The target is an antibiotic biosynthesis monooxygenase from Flavobacteriia, possibly a single domain of it: MTTKVITRLVHLQITIDRCADFEAFVGPRMGRIAAQPGCLGVRLLHGQPGHYFTVSEWVEEKDLEAYRDSSLFAEIWPTVKPWFAAKAEAWTTTQIPF

The starting design is a 63-residue minibinder: SNLADAYFEMYFGGEEELSPETLLEKAIEALEDARDMLESGMMTKKSFTKFVRMVYRYLREHQ

Computed backbone of the complex, before any changes:
Amino acid sequence: MTTKVITRLVHLQITIDRCADFEAFVGPRMGRIAAQPGCLGVRLLHGQPGHYFTVSEWVEEKDLEAYRDSSLFAEIWPTVKPWFAAKAEAWTTTQIPF
Amino acid sequence: SNLADAYFEMYFGGEEELSPETLLEKAIEALEDARDMLESGMMTKKSFTKFVRMVYRYLREHQ
Repeated sequence: MTTKVITRLVHLQITIDRCADFEAFVGPRMGRIAAQPGCLGVRLLHGQPGHYFTVSEWVEEKDLEAYRDSSLFAEIWPTVKPWFAAKAEAWTTTQIPF
Repeated sequence: SNLADAYFEMYFGGEEELSPETLLEKAIEALEDARDMLESGMMTKKSFTKFVRMVYRYLREHQ
């Protein structure tokens, strides 16, 4: 059985007055996300004001699911959700070879 | 799941007694939020199912 690496993309819009809170809370926790079983890496990116992206890679989809069921995710998501300016968007992707 | 527990506390962890009408409105809001989380892949099916059961149980106990 061949499993493909999963790239998970998340786009968050944070209210302008809470961006500093978001970065202060999430930034220090990125290492714990990167340490999750099956995580191959994670980046937290800031684009236009209030627009943040996480790009993470996982050995397989079940590892991403385990992260979403983890106490770490349960600590992060409910804390930052009140700061959202819009619904979160996310995509689970695999690479197209070329 | 940990996320289901956290969401339940967020919506229903207050100490206030709620009227049946307000409780139902809050439960609908909570379930719609969880549905959106499931559809966006932020909540697993396991967590979603647990959360729905917790809300149903809470409503039944507070009729």

The site is largely helical, with adjoining strands. Binder Leu3, Tyr7, Met37 and Met42 cover a hydrophobic patch formed by target Val10, Phe73, Ala74, Trp77 and Pro78. Around it, binder Asp33 and Asp36 form salt bridges with target Lys81 and Lys87, respectively. Binder Thr44 and Ser47 hydrogen-bond to target Asp69, and the backbone of binder Gly41 to target Arg8 and Arg68.

All structures and binding effects described here are computed predictions, not laboratory measurements. Each mutant is made from and compared with the current lead, the best design up to that point.

## Mutant 1: Ala6 and Tyr7

With leucine in place of Ala6 and methionine in place of Tyr7, both in the binder's first helix, predicted binding is reduced. In the starting design, the alanine only grazes target Ala74 and Pro78, while the tyrosine rests against target Trp77, Pro78 and Lys81. The mutant cannot be placed reliably on the target, so added bulk and loss of the aromatic ring both remain possible causes.

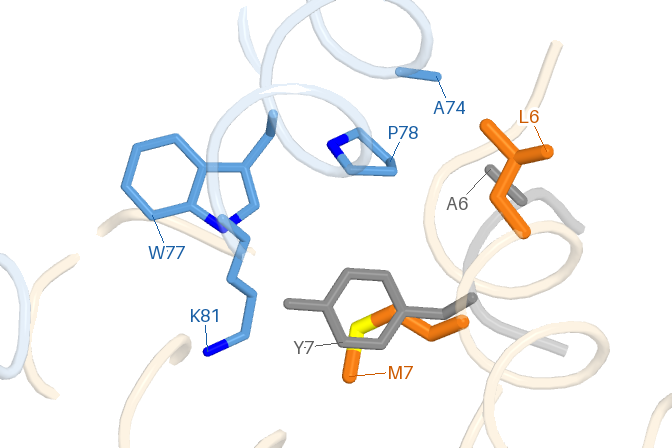
Leucine in place of Ala6 and methionine in place of Tyr7, with old side chains gray, new ones orange, and target Ala74, Trp77, Pro78 and Lys81 blue. Only one of the repeated predictions is pictured each time, with dashes for its possible hydrogen bonds; the description keeps to bonds found in a majority of the models.

## Mutant 2: Ser47

Glutamate in place of Ser47, in the binder's third helix, is predicted to weaken binding. The serine hydrogen-bonds to target Asp69, whereas the mutant has no dependable bound arrangement. A longer, negatively charged side chain would plausibly repel that aspartate.

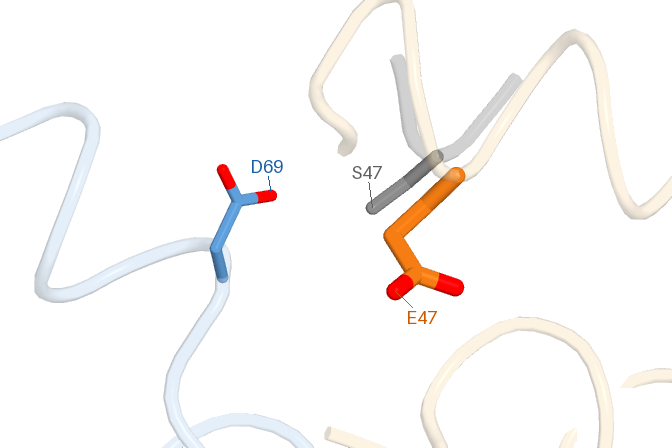
Glutamate in place of Ser47, beside target Asp69.

## Mutant 3: Lys46

Tyrosine in place of Lys46, also in the binder's third helix, leaves predicted binding essentially unchanged. Either side chain makes only glancing contact with target Asp69, suggesting that the lysine's charge contributes little. The starting design remains the current lead.

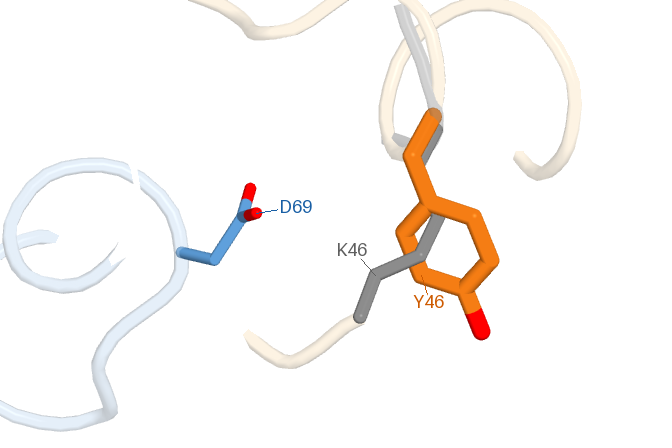
Tyrosine in place of Lys46, with target Asp69.

## Mutant 4: Ser1 and Met42

Proline in place of Ser1, at the binder's N-terminus, and phenylalanine in place of Met42, in the loop between its second and third helices, give a better predicted binder. The phenylalanine keeps methionine's contacts with target Val10, Phe73 and Trp77 and extends to Ala88, Glu89 and Ala90. The proline brushes target Ser70, Ser71 and Ala74, where serine brushed Asp69. Binder Asn2 now leans on target Asp69, giving up its hydrogen bond to that residue's backbone and its packing against Ser70 and Ser71.

A broad aromatic ring filling the hydrophobic patch is an appealing explanation, but neither substitution is tested alone. Both are carried forward.

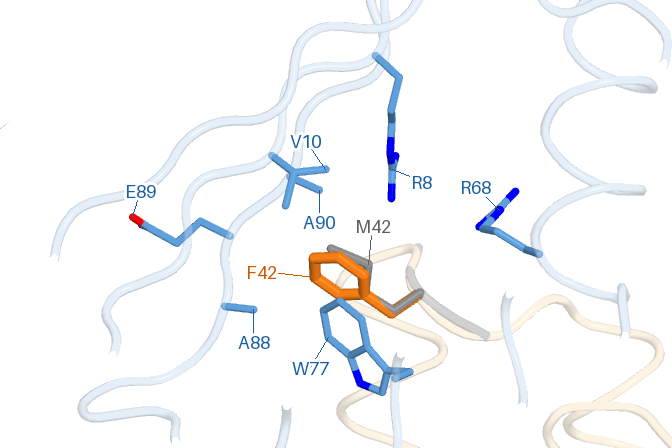
Phenylalanine in place of Met42, among target residues including Val10, Trp77, Ala88, Glu89 and Ala90.

## Mutant 5: Asn2 and Met43

Predicted binding is reduced with histidine in place of Asn2 and glutamate in place of Met43, both in binder loops. In the current lead, the asparagine lies against target Asp69 and the methionine just reaches target Arg68. No trustworthy model of the mutant complex emerges, so contacts cannot show which substitution is responsible.

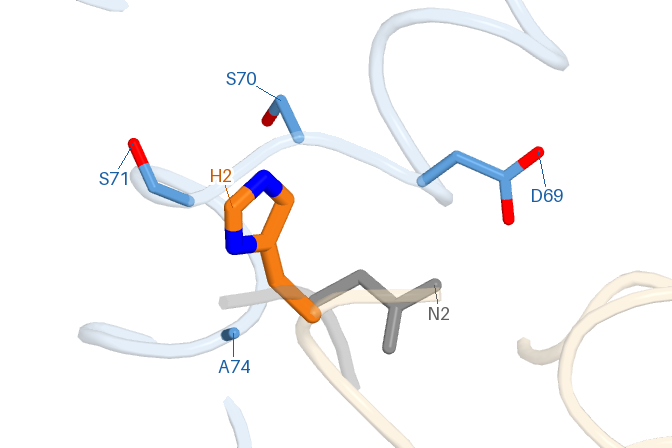
Histidine in place of Asn2, with target Asp69, Ser70, Ser71 and Ala74.

## Mutant 6: Asp33

Glutamate in place of Asp33, in the binder's second helix, is predicted to strengthen binding greatly. Both acids form a salt bridge with target Lys81, but the surrounding packing shifts. Binder Met37 moves from target Trp77 to Lys81, binder Leu3 gains target Trp77, and binder Tyr7 settles on target Pro78 while leaving Lys81.

Glutamate is one methylene longer, which may let the charges pair at a distance that better suits their neighbors. The substitution joins the current lead.

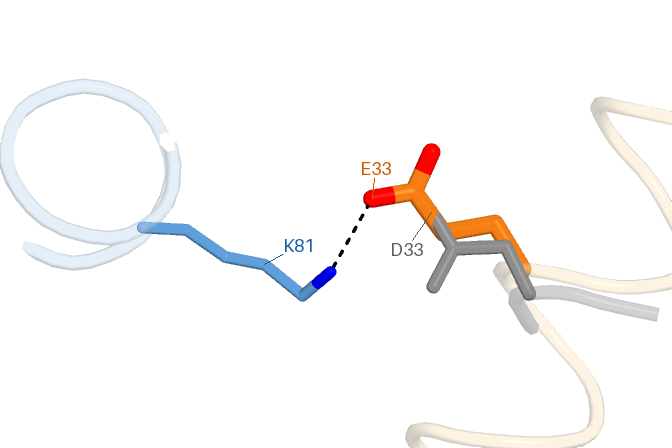
Glutamate in place of Asp33, beside target Lys81.

## Mutant 7: Lys46

Leucine in place of binder Lys46 makes a much poorer predicted binder. Like lysine, it scarcely meets target Asp69, although binder Phe42 loses its contact with target Phe73. Since tyrosine is tolerated here, loss of charge alone is an unlikely cause, and the local contacts do not explain so large an effect.

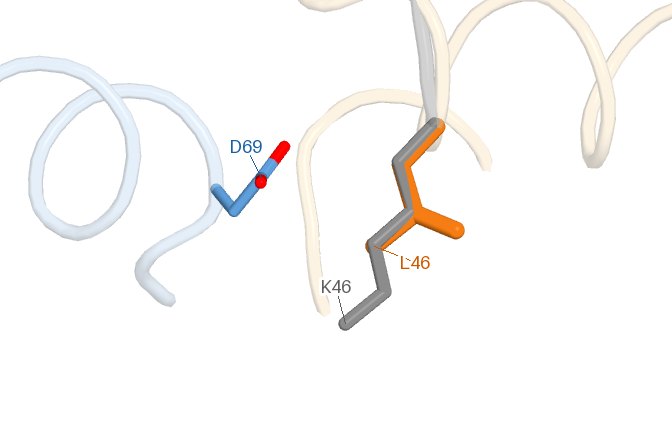
Leucine in place of Lys46, with target Asp69.

## Mutant 8: Phe42

With glutamate in place of binder Phe42, predicted binding is sharply reduced. Of the ring's partners on the target, only Trp77 is retained. Binder Leu3 also loses target Trp77, and the backbone of binder Gly41 loses its hydrogen bond to target Arg8. A carboxylate is costly to remove from water, so it probably suits this hydrophobic patch far less than methionine or phenylalanine does.

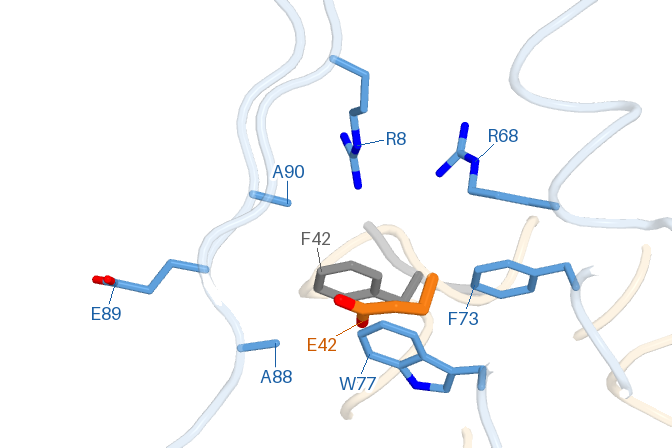
Glutamate in place of Phe42, among target residues including Arg8, Phe73, Trp77 and Glu89.

## Mutant 9: Pro1 and Tyr7

Together, glutamate in place of binder Pro1 and arginine in place of binder Tyr7 are predicted to weaken binding. Position 1 stays peripheral, while tyrosine's packing against target Pro78 gives way to a faint arginine contact with target Trp77. Among other shifts, binder Leu3 trades target Pro78 for Ala74, and binder Asn2 leaves target Asp69. Uncovering the target proline may matter, but the substitutions' effects cannot be separated.

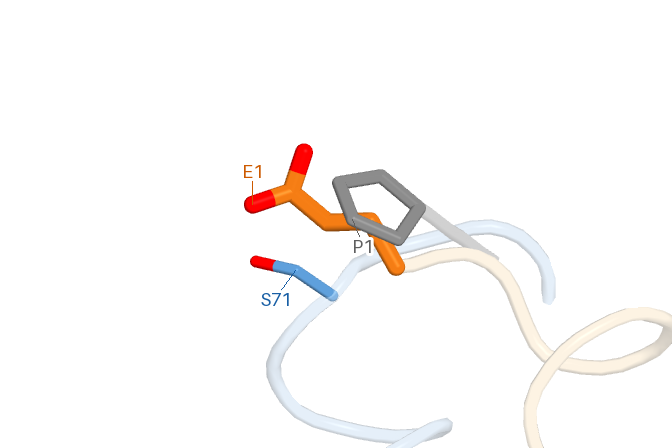
Glutamate in place of Pro1, with target Ser71.

## Mutant 10: Pro1 and Lys46

Glutamine in place of binder Pro1 and arginine in place of binder Lys46 yield a far poorer predicted binder. The glutamine keeps proline's light contacts, and the arginine forms a salt bridge with target Asp69 that lysine lacks. Binder Glu33 adds packing against target Lys81, while binder Leu3 loses target Trp77. These changes do not readily explain the decline, and they show that a new salt bridge is no guarantee of better predicted binding.

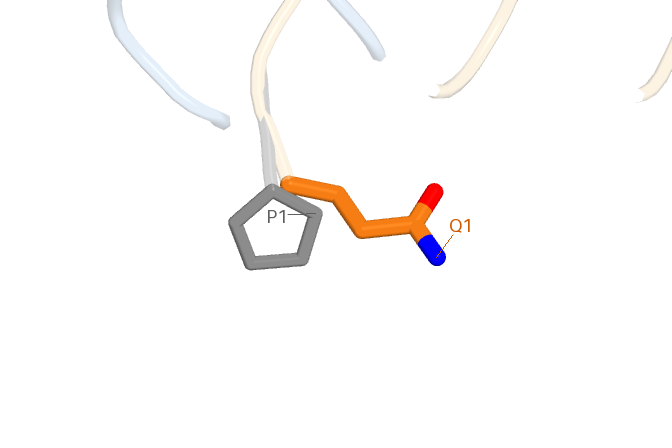
Glutamine in place of Pro1, with no target residue near enough to appear.

## Mutant 11: Tyr7 and Gly41

Predicted binding is reduced by leucine in place of binder Tyr7 combined with aspartate in place of binder Gly41. The leucine finds no lasting contact, and both it and binder Leu3 are off target Pro78. In the loop, the aspartate preserves glycine's backbone hydrogen bonds and adds packing and a salt bridge with target Arg68, but it also sits near target Glu61. Repulsion from that acid, the lost packing, or both may outweigh the gains.

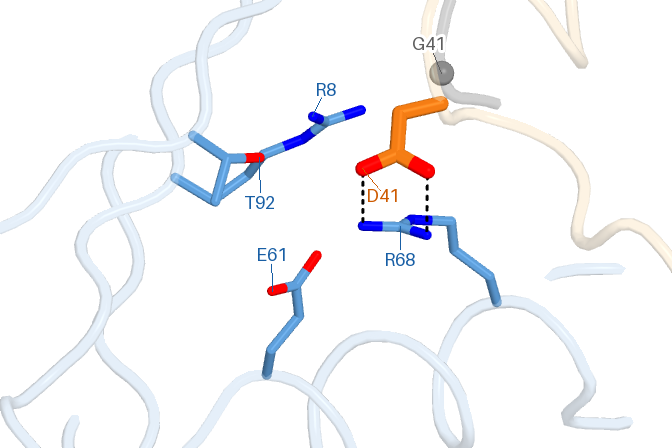
Aspartate in place of Gly41, with target Arg8, Glu61, Arg68 and Thr92.

## Mutant 12: Met10

With isoleucine in place of Met10, in the binder's first helix, predicted binding is improved. Both residues only skim target Pro78, so the contacts offer no explanation. One possibility is that the less flexible, branched side chain steadies this edge of the interface. Isoleucine is kept in the current lead.

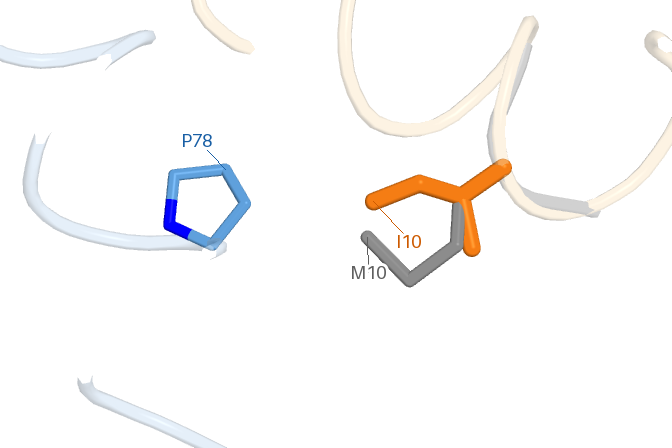
Isoleucine in place of Met10, near target Pro78.

## Mutant 13: Ala6

Aspartate in place of binder Ala6 is predicted to weaken binding substantially. Alanine lightly touches target Ala74 and Pro78, whereas aspartate presses against Ala74, and binder Asn2 loses target Asp69. The likely difficulty is a negative charge set against a nonpolar surface, with target Glu75 next along the helix.

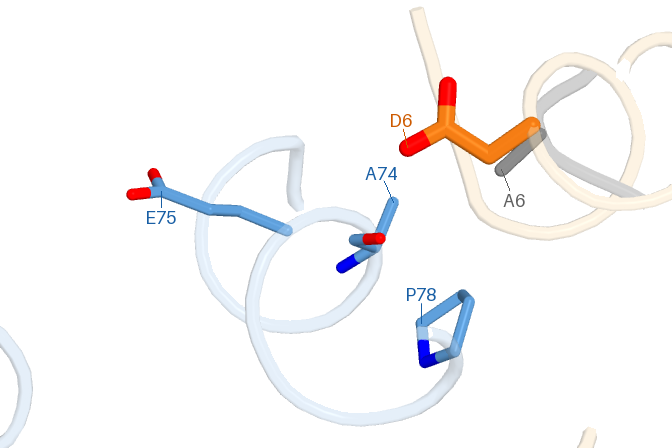
Aspartate in place of Ala6, with target Ala74, Glu75 and Pro78.

## Mutant 14: Met43

The mutant with aspartate in place of binder Met43 is a poorer predicted binder. A marginal contact with target Arg68 becomes a hydrogen bond from the binder's backbone, and the backbones of binder Pro1 and target Ser71 also pair. However, binder Ser47 loses its hydrogen bond to target Asp69. An acid here may disturb the loop's fit near that aspartate, which would also be consistent with the earlier mutant carrying glutamate at this position.

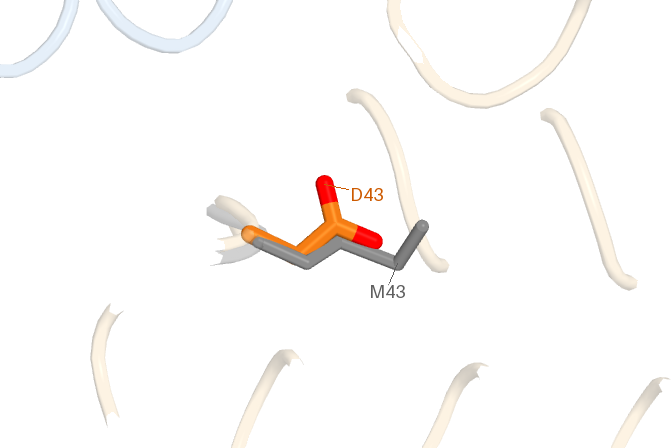
Aspartate in place of Met43, with no target residue close enough to be shown.

## Mutant 15: Thr44

Asparagine in place of Thr44, just before the binder's third helix, reduces predicted binding. Threonine nestles against target Glu65, Arg68 and Asp69 and hydrogen-bonds to the aspartate. Asparagine adds hydrogen bonds to target Arg68 and the Glu65 backbone but no longer packs against Glu65. Farther away, binder Ile10 gains target Pro78 and binder Leu3 loses target Trp77. Because hydrogen bonds compete with water, the new ones may not repay the loss of threonine's compact fit.

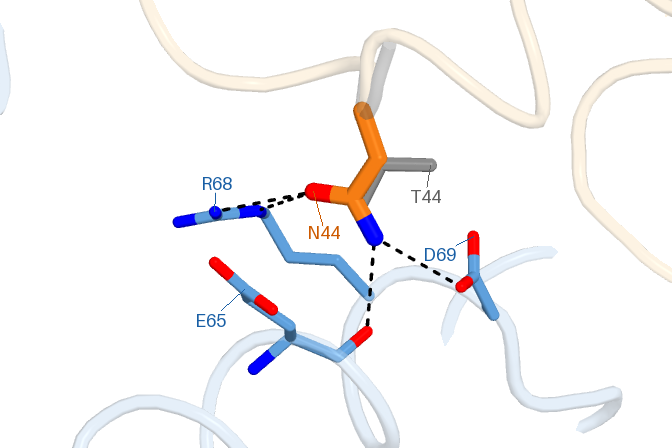
Asparagine in place of Thr44, with target Glu65, Arg68 and Asp69.

## Mutant 16: Tyr7 and Ser40

With tryptophan in place of binder Tyr7 and valine in place of Ser40, in the binder's second helix, predicted binding is greatly reduced. The larger ring lies on target Lys81 instead of Pro78. The valine's backbone hydrogen-bonds to target Arg8, where serine only grazed target Ala88 and Ala90. Binder Asp36 gains a salt bridge with target Lys87, but binder Met37 and Phe42 lose target Lys81 and Glu89, respectively. Extra bulk at either position may displace these neighbors.

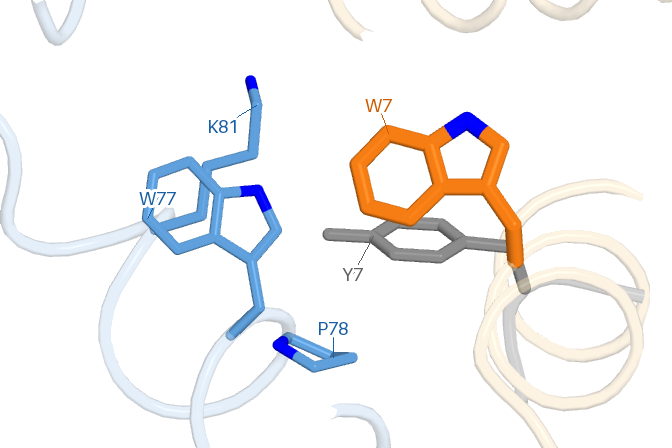
Tryptophan in place of Tyr7, with target Trp77, Pro78 and Lys81.

## The final design and the target's preferences

The best design carries proline in place of Ser1, isoleucine in place of Met10, glutamate in place of Asp33 and phenylalanine in place of Met42. It is a far better predicted binder than the starting design, and its interface is modelled with confidence.

Its sequence is: PNLADAYFEIYFGGEEELSPETLLEKAIEALEEARDMLESGFMTKKSFTKFVRMVYRYLREHQ

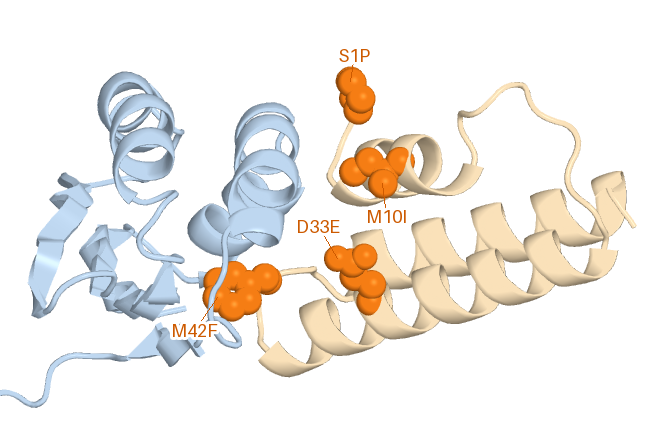
The final complex, with the target pale blue, the binder pale orange and side chains that differ from the start as orange spheres.

The predictions favor a large hydrophobic side chain at binder position 42, with phenylalanine spanning target Val10, Phe73, Trp77 and Ala88 through Ala90. Binder Leu3 and Tyr7 extend this cover over target Pro78. Every mutant replacing the tyrosine is a poorer predicted binder, though each carries a second substitution. Glutamate is strongly preferred to aspartate at binder position 33, opposite target Lys81, and isoleucine is preferred to methionine at binder position 10.

Along the polar rim, the predictions favor compact binder residues: Gly41 presenting its backbone to target Arg8 and Arg68, and Thr44 and Ser47 hydrogen-bonding to target Asp69. They argue against acids at binder positions 6, 42, 43 and 47, against leucine at position 46, and against adding polar contacts at the expense of existing packing.